Designing a minibinder against an Acetobacteraceae heme-binding protein

The site on this heme-binding protein mixes greasy side chains with polar groups across helices and loops. A binder must cover the nonpolar surface closely while paying for any polar group it takes out of water. Nothing here has been tested experimentally; all structures and outcomes are model-based predictions.

Target sequence: MHTLYHRIDSAMTAIEAHSERYCCCVLNEQGQEILFFRSTEILPCSEGFSRAKAVTAHAFQLDTQTLLTISQITEAIKDTRYCFLAGGLIFPSPTGKTLFIGLSSDKPDSDHKAALAAAQALTSTEILP

Starting binder, a 63-residue design with two helices at the interface: SMSKAERKELIKKAKKVLKLINKNIEKVKKQIAETEDPEDRERLEARHKLMIKLRSLILKEIN

Modelled complex:
């Protein structure tokens, strides 16, 4: 059983504290999508936003809410491949490989916190009951 | 259109981002020095170039 797959239910529970409707994309250090999971109901465009946020965090090696600041100063980084809205996260695991999360929900103001909660759940070493 | 106060606050935030980029540059330089795999090195070198470009773009706008 893959460790990340075992953690998906815990990650969904953690995200649900912030929003019940979401898409979550996870990339590895190489930028390959290793997980994608979602709530049952969310607008279809949220899948694309979650992926774009993860791709953006991976490409620039920064959280998308941090990159939003840069995108507001200069047009030079804008590209249709990227989404600079909050919810893209670079998460260096203390015991594992860095993960790149993209989370898009129906509560955008919580997307960064939800992405962080998902990353913490996915990388937790806590033994589940 | 951005007000003078709004741009001043944005520049303050950008200086914080610059500190993060400088830390990332040092981290990636160390990773390149330590990496033996050619494919990993190529990816890290591209990452380093991107960080340098981001730093330059921010510095251009701050001044």
């Amino acid at each position: 059983m893959h460790t990340l797959y075992h953690r998906i239910d815990s990650a969904m529970t953690a995200i649900e504290a912030h929003s019940e409707r979401y898409c979550c994309c996870v990339l590895n250090e190489q930028g390959q999508e290793i997980l994608f999971f979602r709530s049952t109901e969310i607008l279809p465009c949220s899948e694309g936003f979650s992926r774009a946020k993860a791709v953006t965090a991976h490409a620039f090696q920064l959280d998308t809410q941090t990159l939003l600041t840069i995108s507001q100063i200069t047009e030079a980084i804008k590209d249709t491949r990227y989404c600079f809205l909050a919810g893209g996260l670079i998460f260096p695991s203390p015991t594992g490989k860095t993960l790149f999360i993209g989370l898009s929900s129906d509560k955008p103001d919580s997307d960064h916190k939800a992405a962080l909660a998902a990353a913490q759940a996915l990388t937790s070493t806590e033994i589940l009951p | 259109s951005m007000s003078k106060a709004e741009r001043k606050e944005l520049i303050k935030k950008a200086k914080k981002v610059l500190k993060l980029i400088n830390k990332n540059i040092e981290k990636v330089k160390k990773q390149i020095a330590e990496t033996e795999d050619p494919e990993d090195r190529e990816r890290l070198e591209a990452r380093h170039k991107l960080m340098i470009k981001l730093r330059s773009l921010i510095l251009k706008e701050i001044n």

Each design is made from the best one so far, called the working design, and compared with it.

1. M2T changes a binder loop residue that grazes target Q72, and L54D replaces a helix 2 leucine resting on target F60. Is this variant a poorer binder than the working design? Prediction: Yes, far poorer, so neither mutation is kept. No reliable bound arrangement emerges. Putting a charge against an aromatic ring is a plausible cause, but the two mutations are not separated.

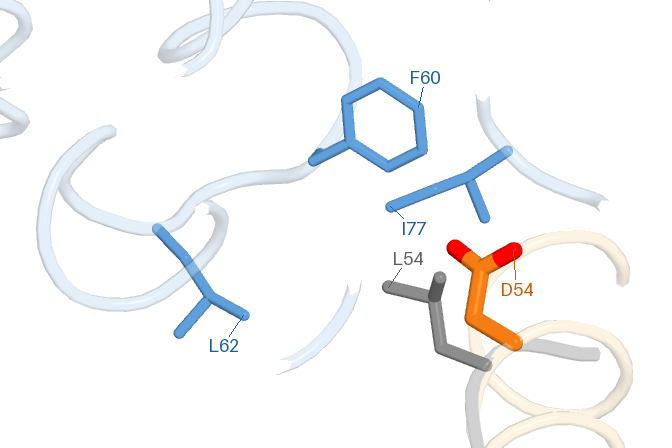
L54D near target F60, L62 and I77, with the variant laid onto the earlier pose; close-ups show the old side chain in gray, the new in orange and target residues in blue. The close-ups each come from a single predicted structure, whose polar contacts are dashed; the discussion ignores those that don't recur across predictions.

2. M2Y alters the same loop methionine, while K13Y replaces a helix 1 lysine that brushes target T69. How does this pair fare? Prediction: Far worse, and both are dropped. The model cannot place the binder with confidence. Both mutations swap a flexible chain for a bulky ring, and this design alone cannot show which matters.

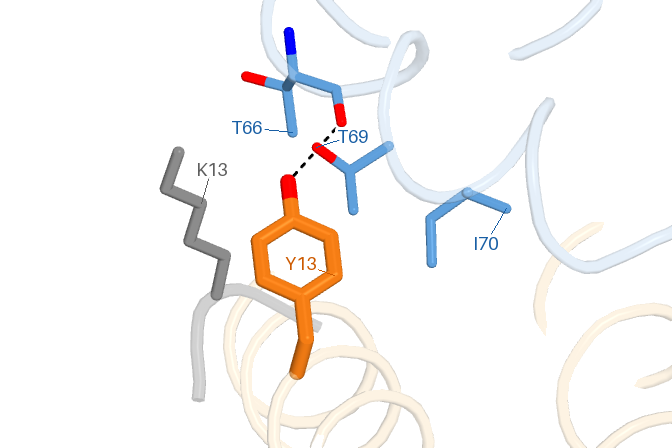
K13Y beside target T66, T69 and I70.

3. Binder V17, in helix 1, sits against target T66, T69 and I70. Claim: V17A makes a better binder. Agree or disagree? Prediction: Disagree; it binds far worse, and valine stays. Alanine only skims T66 and T69 and no longer reaches I70, so losing valine's branches probably leaves a gap.

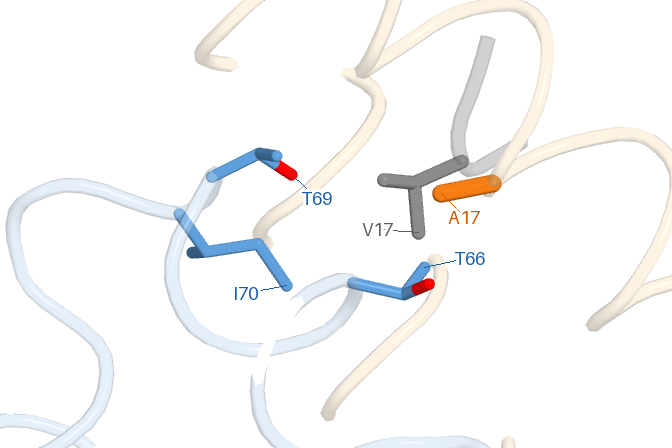
V17A with target T66, T69 and I70.

4. If K13Y alone replaces the lysine next to target T69, does binding go down? Prediction: Yes, it drops steeply, and lysine stays. Again there is no dependable pose. K13Y is therefore enough to explain design 2, leaving the effect of M2Y unknown. Lysine's faint contact does not explain so large a loss.

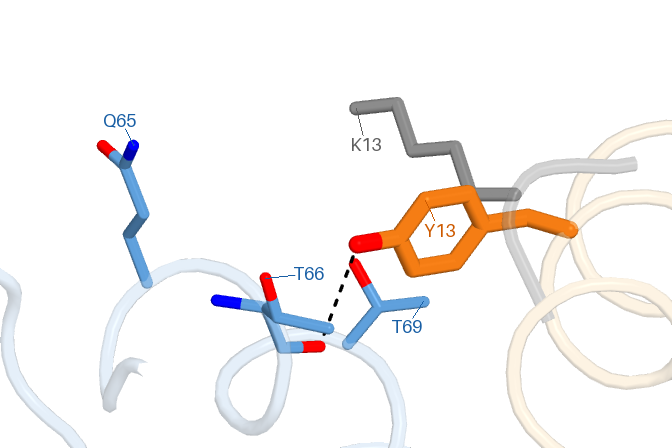
K13Y near target Q65, T66 and T69.

5. Binder L50, in helix 2, leans on target F60. Does L50E improve or worsen binding? Prediction: It improves it, and this becomes the working design. The glutamate forms a salt bridge with target R81 and a hydrogen bond to Y82, which apparently outweigh the nearby negative charge of D79. Elsewhere, binder K13 settles onto T69, N24 hydrogen-bonds to the F60 backbone, and L57 shifts from A76 to I77.

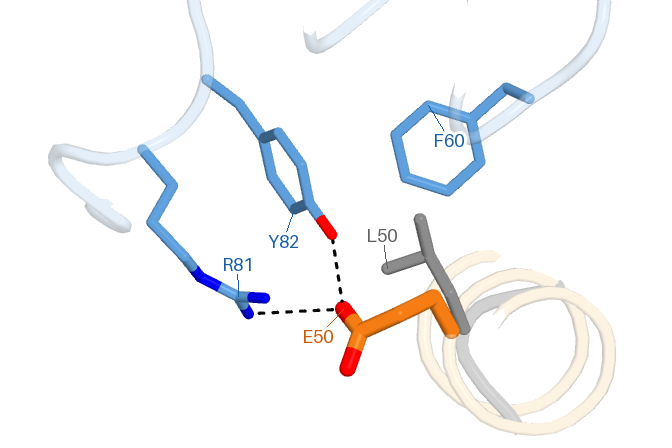
L50E with target F60, R81 and Y82, the old binder laid onto the new pose.

6. Binder K27, in helix 1, has no lasting contact with the target. Is the K27R variant a poorer binder? Prediction: Yes, poorer, so it is set aside. Arginine gains a hydrogen bond to target Q61, and binder I21 and N24 gain packing, but M51 leaves target F60. That loss may matter, though the contacts give no clear explanation.

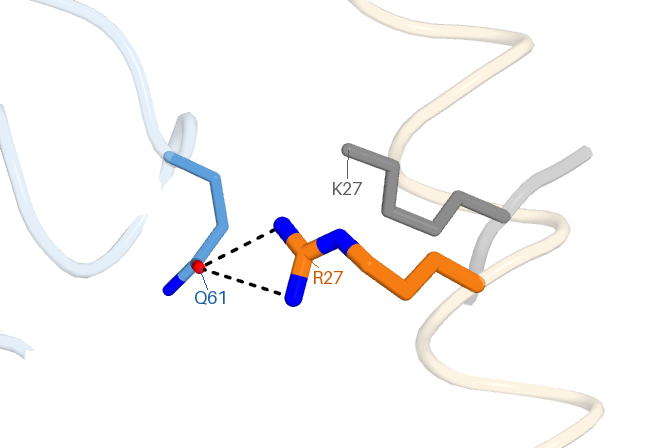
K27R beside target Q61.

7. In the working design, binder L54 lies against target F60 and I77. How does L54Y fare? Prediction: Far worse, and leucine is retained. Tyrosine keeps those partners and adds Y82, yet binder M51 loses F60 and N24 loses its hydrogen bond to that residue's backbone. The larger ring probably disturbs the fit around F60.

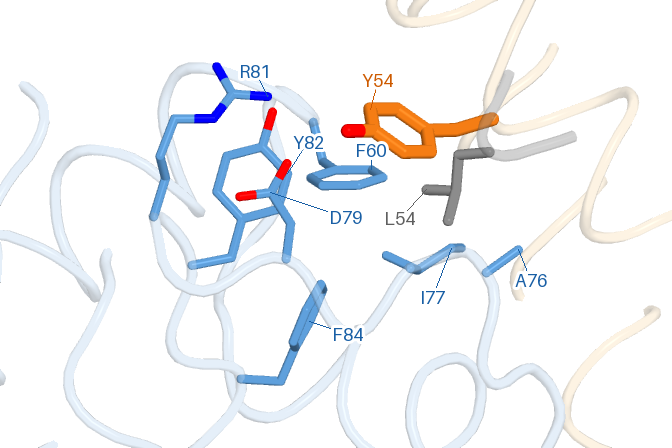
L54Y among target F60, A76, I77, D79, R81, Y82 and F84.

8. Binder L10, in helix 1, rests on target Q72. Claim: L10F makes a better binder. Agree or disagree? Prediction: Disagree; it is about equal and is not adopted. The ring also reaches target I70 and I73, while binder K13 loses its packing with T69 and E61 with T74. These and other small shifts seem to cancel.

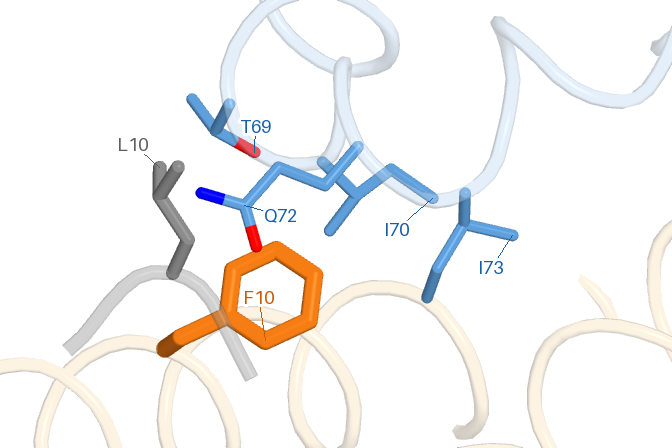
L10F with target T69, I70, Q72 and I73.

9. Binder E61, near the end of helix 2, lies against target I73 and T74 and hydrogen-bonds to T74. With E61D, does binding go down? Prediction: Yes, it drops, and the mutation is discarded. Aspartate keeps T74 and adds hydrogen bonds to the backbone of E75 and A76, but gives up I73. Binder M51 also loses F60 and Q61. The new polar contacts seem not to repay the lost packing.

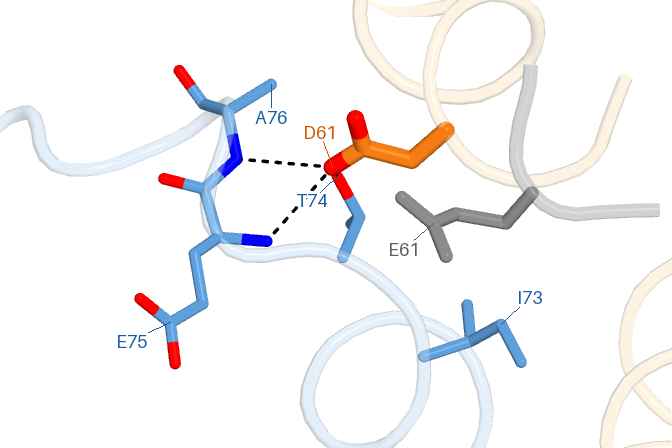
E61D with target I73, T74, E75 and A76.

10. E61F replaces that same glutamate on target I73 and T74. Does it improve or worsen binding? Prediction: It improves it, and joins L50E in the working design. Phenylalanine covers I73 and gives up T74 altogether. Binder L10 gains target I70 and R47 gains H58, while N24 trades its F60 backbone bond for packing on Q61. Taken with E61D, this suggests that nonpolar cover of I73 matters more here than hydrogen bonding.

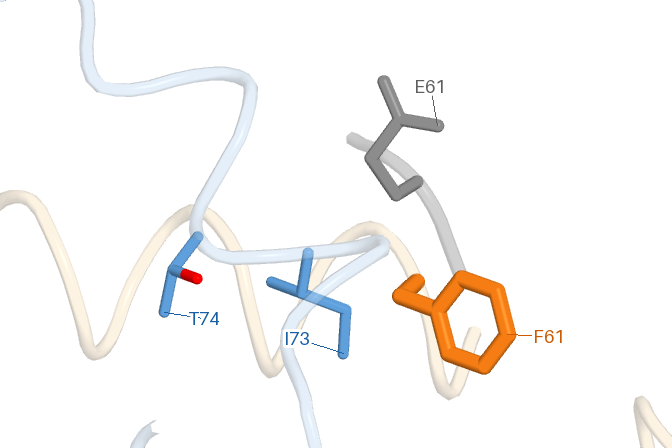
E61F beside target I73 and T74.

11. Binder K13 now lies firmly on target T69. Is the K13I variant a poorer binder? Prediction: Yes, far poorer, so lysine remains. No trustworthy complex is found. Since both tyrosine and isoleucine fail, the position may need lysine's slender flexibility or its charge; the contacts do not say which.

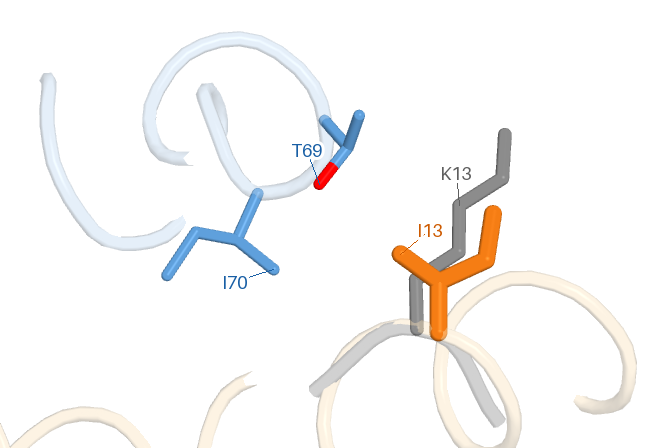
K13I near target T69 and I70.

12. In the current working design, binder V17 presses on target I70. How does V17A fare in this setting? Prediction: Far worse, and it is again rejected. This time the binder has no convincing placement at all. The gains in helix 2 apparently cannot make up for a hollow beside I70.

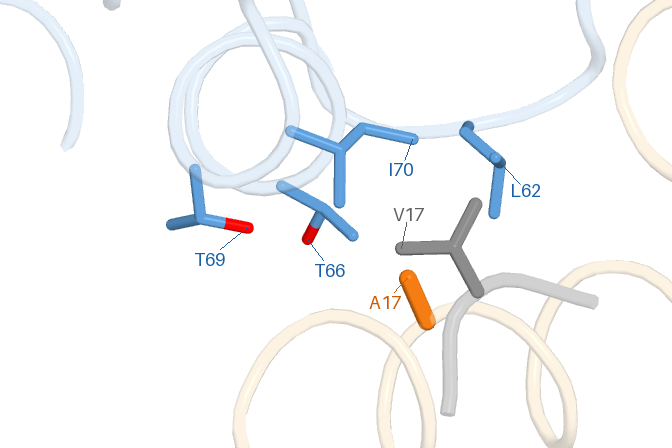
V17A with target L62, T66, T69 and I70.

13. N24I replaces a helix 1 asparagine that touches target Q61 and hydrogen-bonds to its backbone. E50L replaces the glutamate that touches and hydrogen-bonds to Y82, close to D79. Claim: this pair makes a better binder. Agree or disagree? Prediction: Agree, it binds better, and both are carried forward. I24 nestles against target Q61 and L62, and L50 against A59, F60 and Y82. Binder R47 moves its hydrogen bonding from the backbone of E29 to that of H58 and A59. Broader nonpolar cover and relief from D79 may both help, but neither mutation can take the credit alone, especially as glutamate beat leucine in design 5.

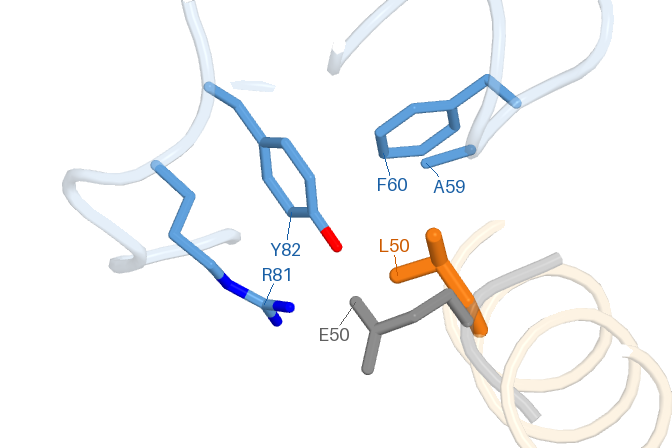
E50L with target A59, F60, R81 and Y82.

14. Binder L10 now contacts target I70 and Q72. With L10I, does binding go down? Prediction: No, it holds about steady, and the working design is unchanged. Isoleucine keeps Q72 but loses I70. As with L10F, the exact shape of this nonpolar side chain appears to matter little.

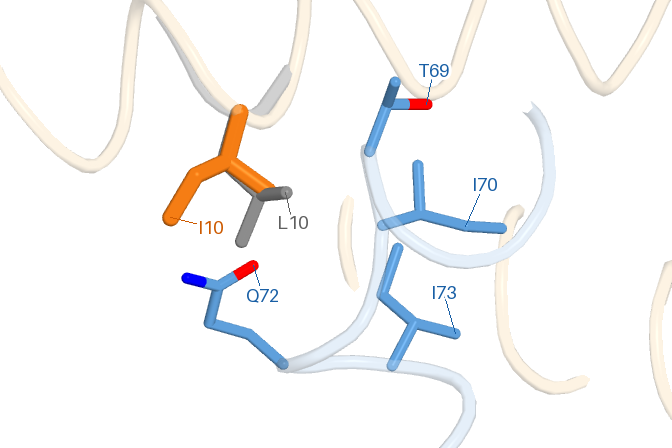
L10I with target T69, I70, Q72 and I73.

15. In helix 2, M51L replaces a methionine on target F60, and L57A trims a leucine on A76 and I77. Does the pair improve or worsen binding? Prediction: Neither; it looks neutral and is not kept. L51 still meets F60, while A57 only grazes I73 and A76. Binder L54 picks up I77, which may compensate, although opposing effects of the two mutations cannot be excluded.

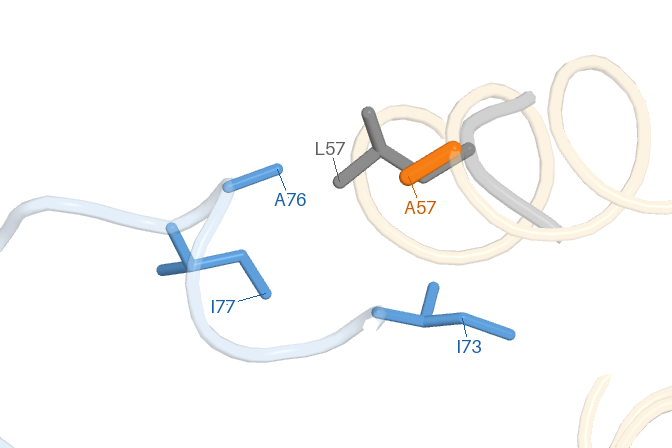
L57A near target I73, A76 and I77.

16. Binder I58, in helix 2, spans target I70 and I73. Is the I58V variant a poorer binder? Prediction: No, roughly equivalent, and isoleucine stays. Valine holds I73 but loses I70, perhaps cheaply because binder L10 and V17 also cover that residue.

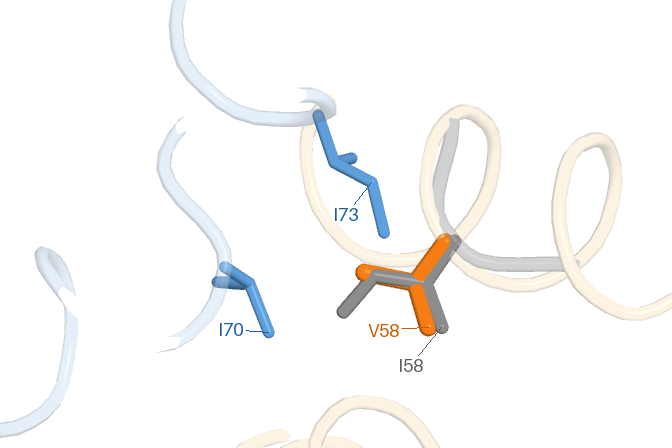
I58V with target I70 and I73.

17. I58T puts a hydroxyl group where the same isoleucine meets target I70 and I73. How does it fare? Prediction: About equally, so the working design stands. Threonine makes only glancing contact with either residue, suggesting that packing from position 58 contributes little in this setting.

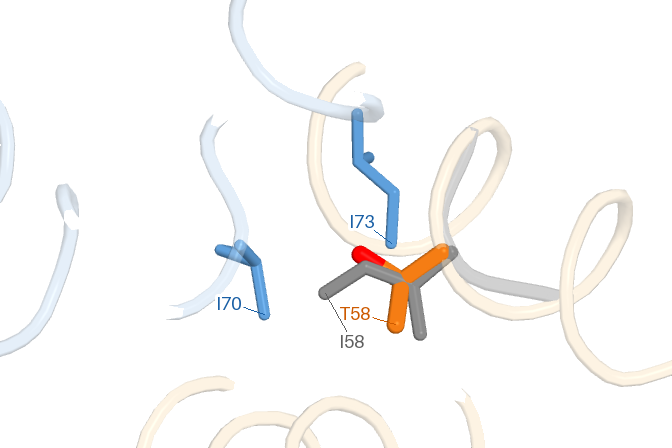
I58T with target I70 and I73.

Design 13 is the best overall. It differs from the start by N24I and E61F, with position 50 back at leucine. It is predicted to bind far better than the starting design, and its interface is modelled with confidence.

Final sequence: SMSKAERKELIKKAKKVLKLINKIIEKVKKQIAETEDPEDRERLEARHKLMIKLRSLILKFIN

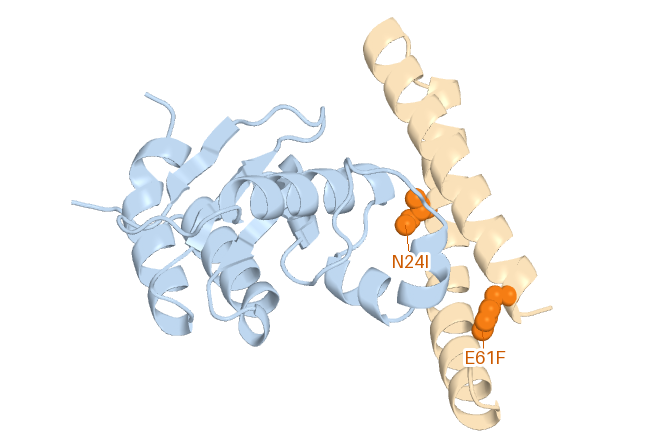
The final complex, with the target in pale blue, the binder in pale orange and side chains that differ from the start as orange spheres.

For this target, the predictions favor well-fitted nonpolar side chains over F60, L62, I70 and I73. On the binder, that means valine at 17 against I70, leucine at 54 against F60 and phenylalanine at 61 over I73, along with lysine at 13 on T69. Isoleucine at 24 with leucine at 50 is favored as a pair, covering the stretch from target A59 to L62 as well as Y82, although glutamate at 50 can also find polar partners. Binder R47 supplies hydrogen bonds to the nearby backbone. Positions 10 and 58 tolerate the substitutions tried, as do 51 and 57 when changed together.

The predictions argue against shrinking V17, replacing K13 with tyrosine or isoleucine, enlarging L54 to tyrosine and, less certainly, putting a charge at 54. They also disfavor arginine at 27 and aspartate at 61, where new hydrogen bonds come with lost nonpolar packing.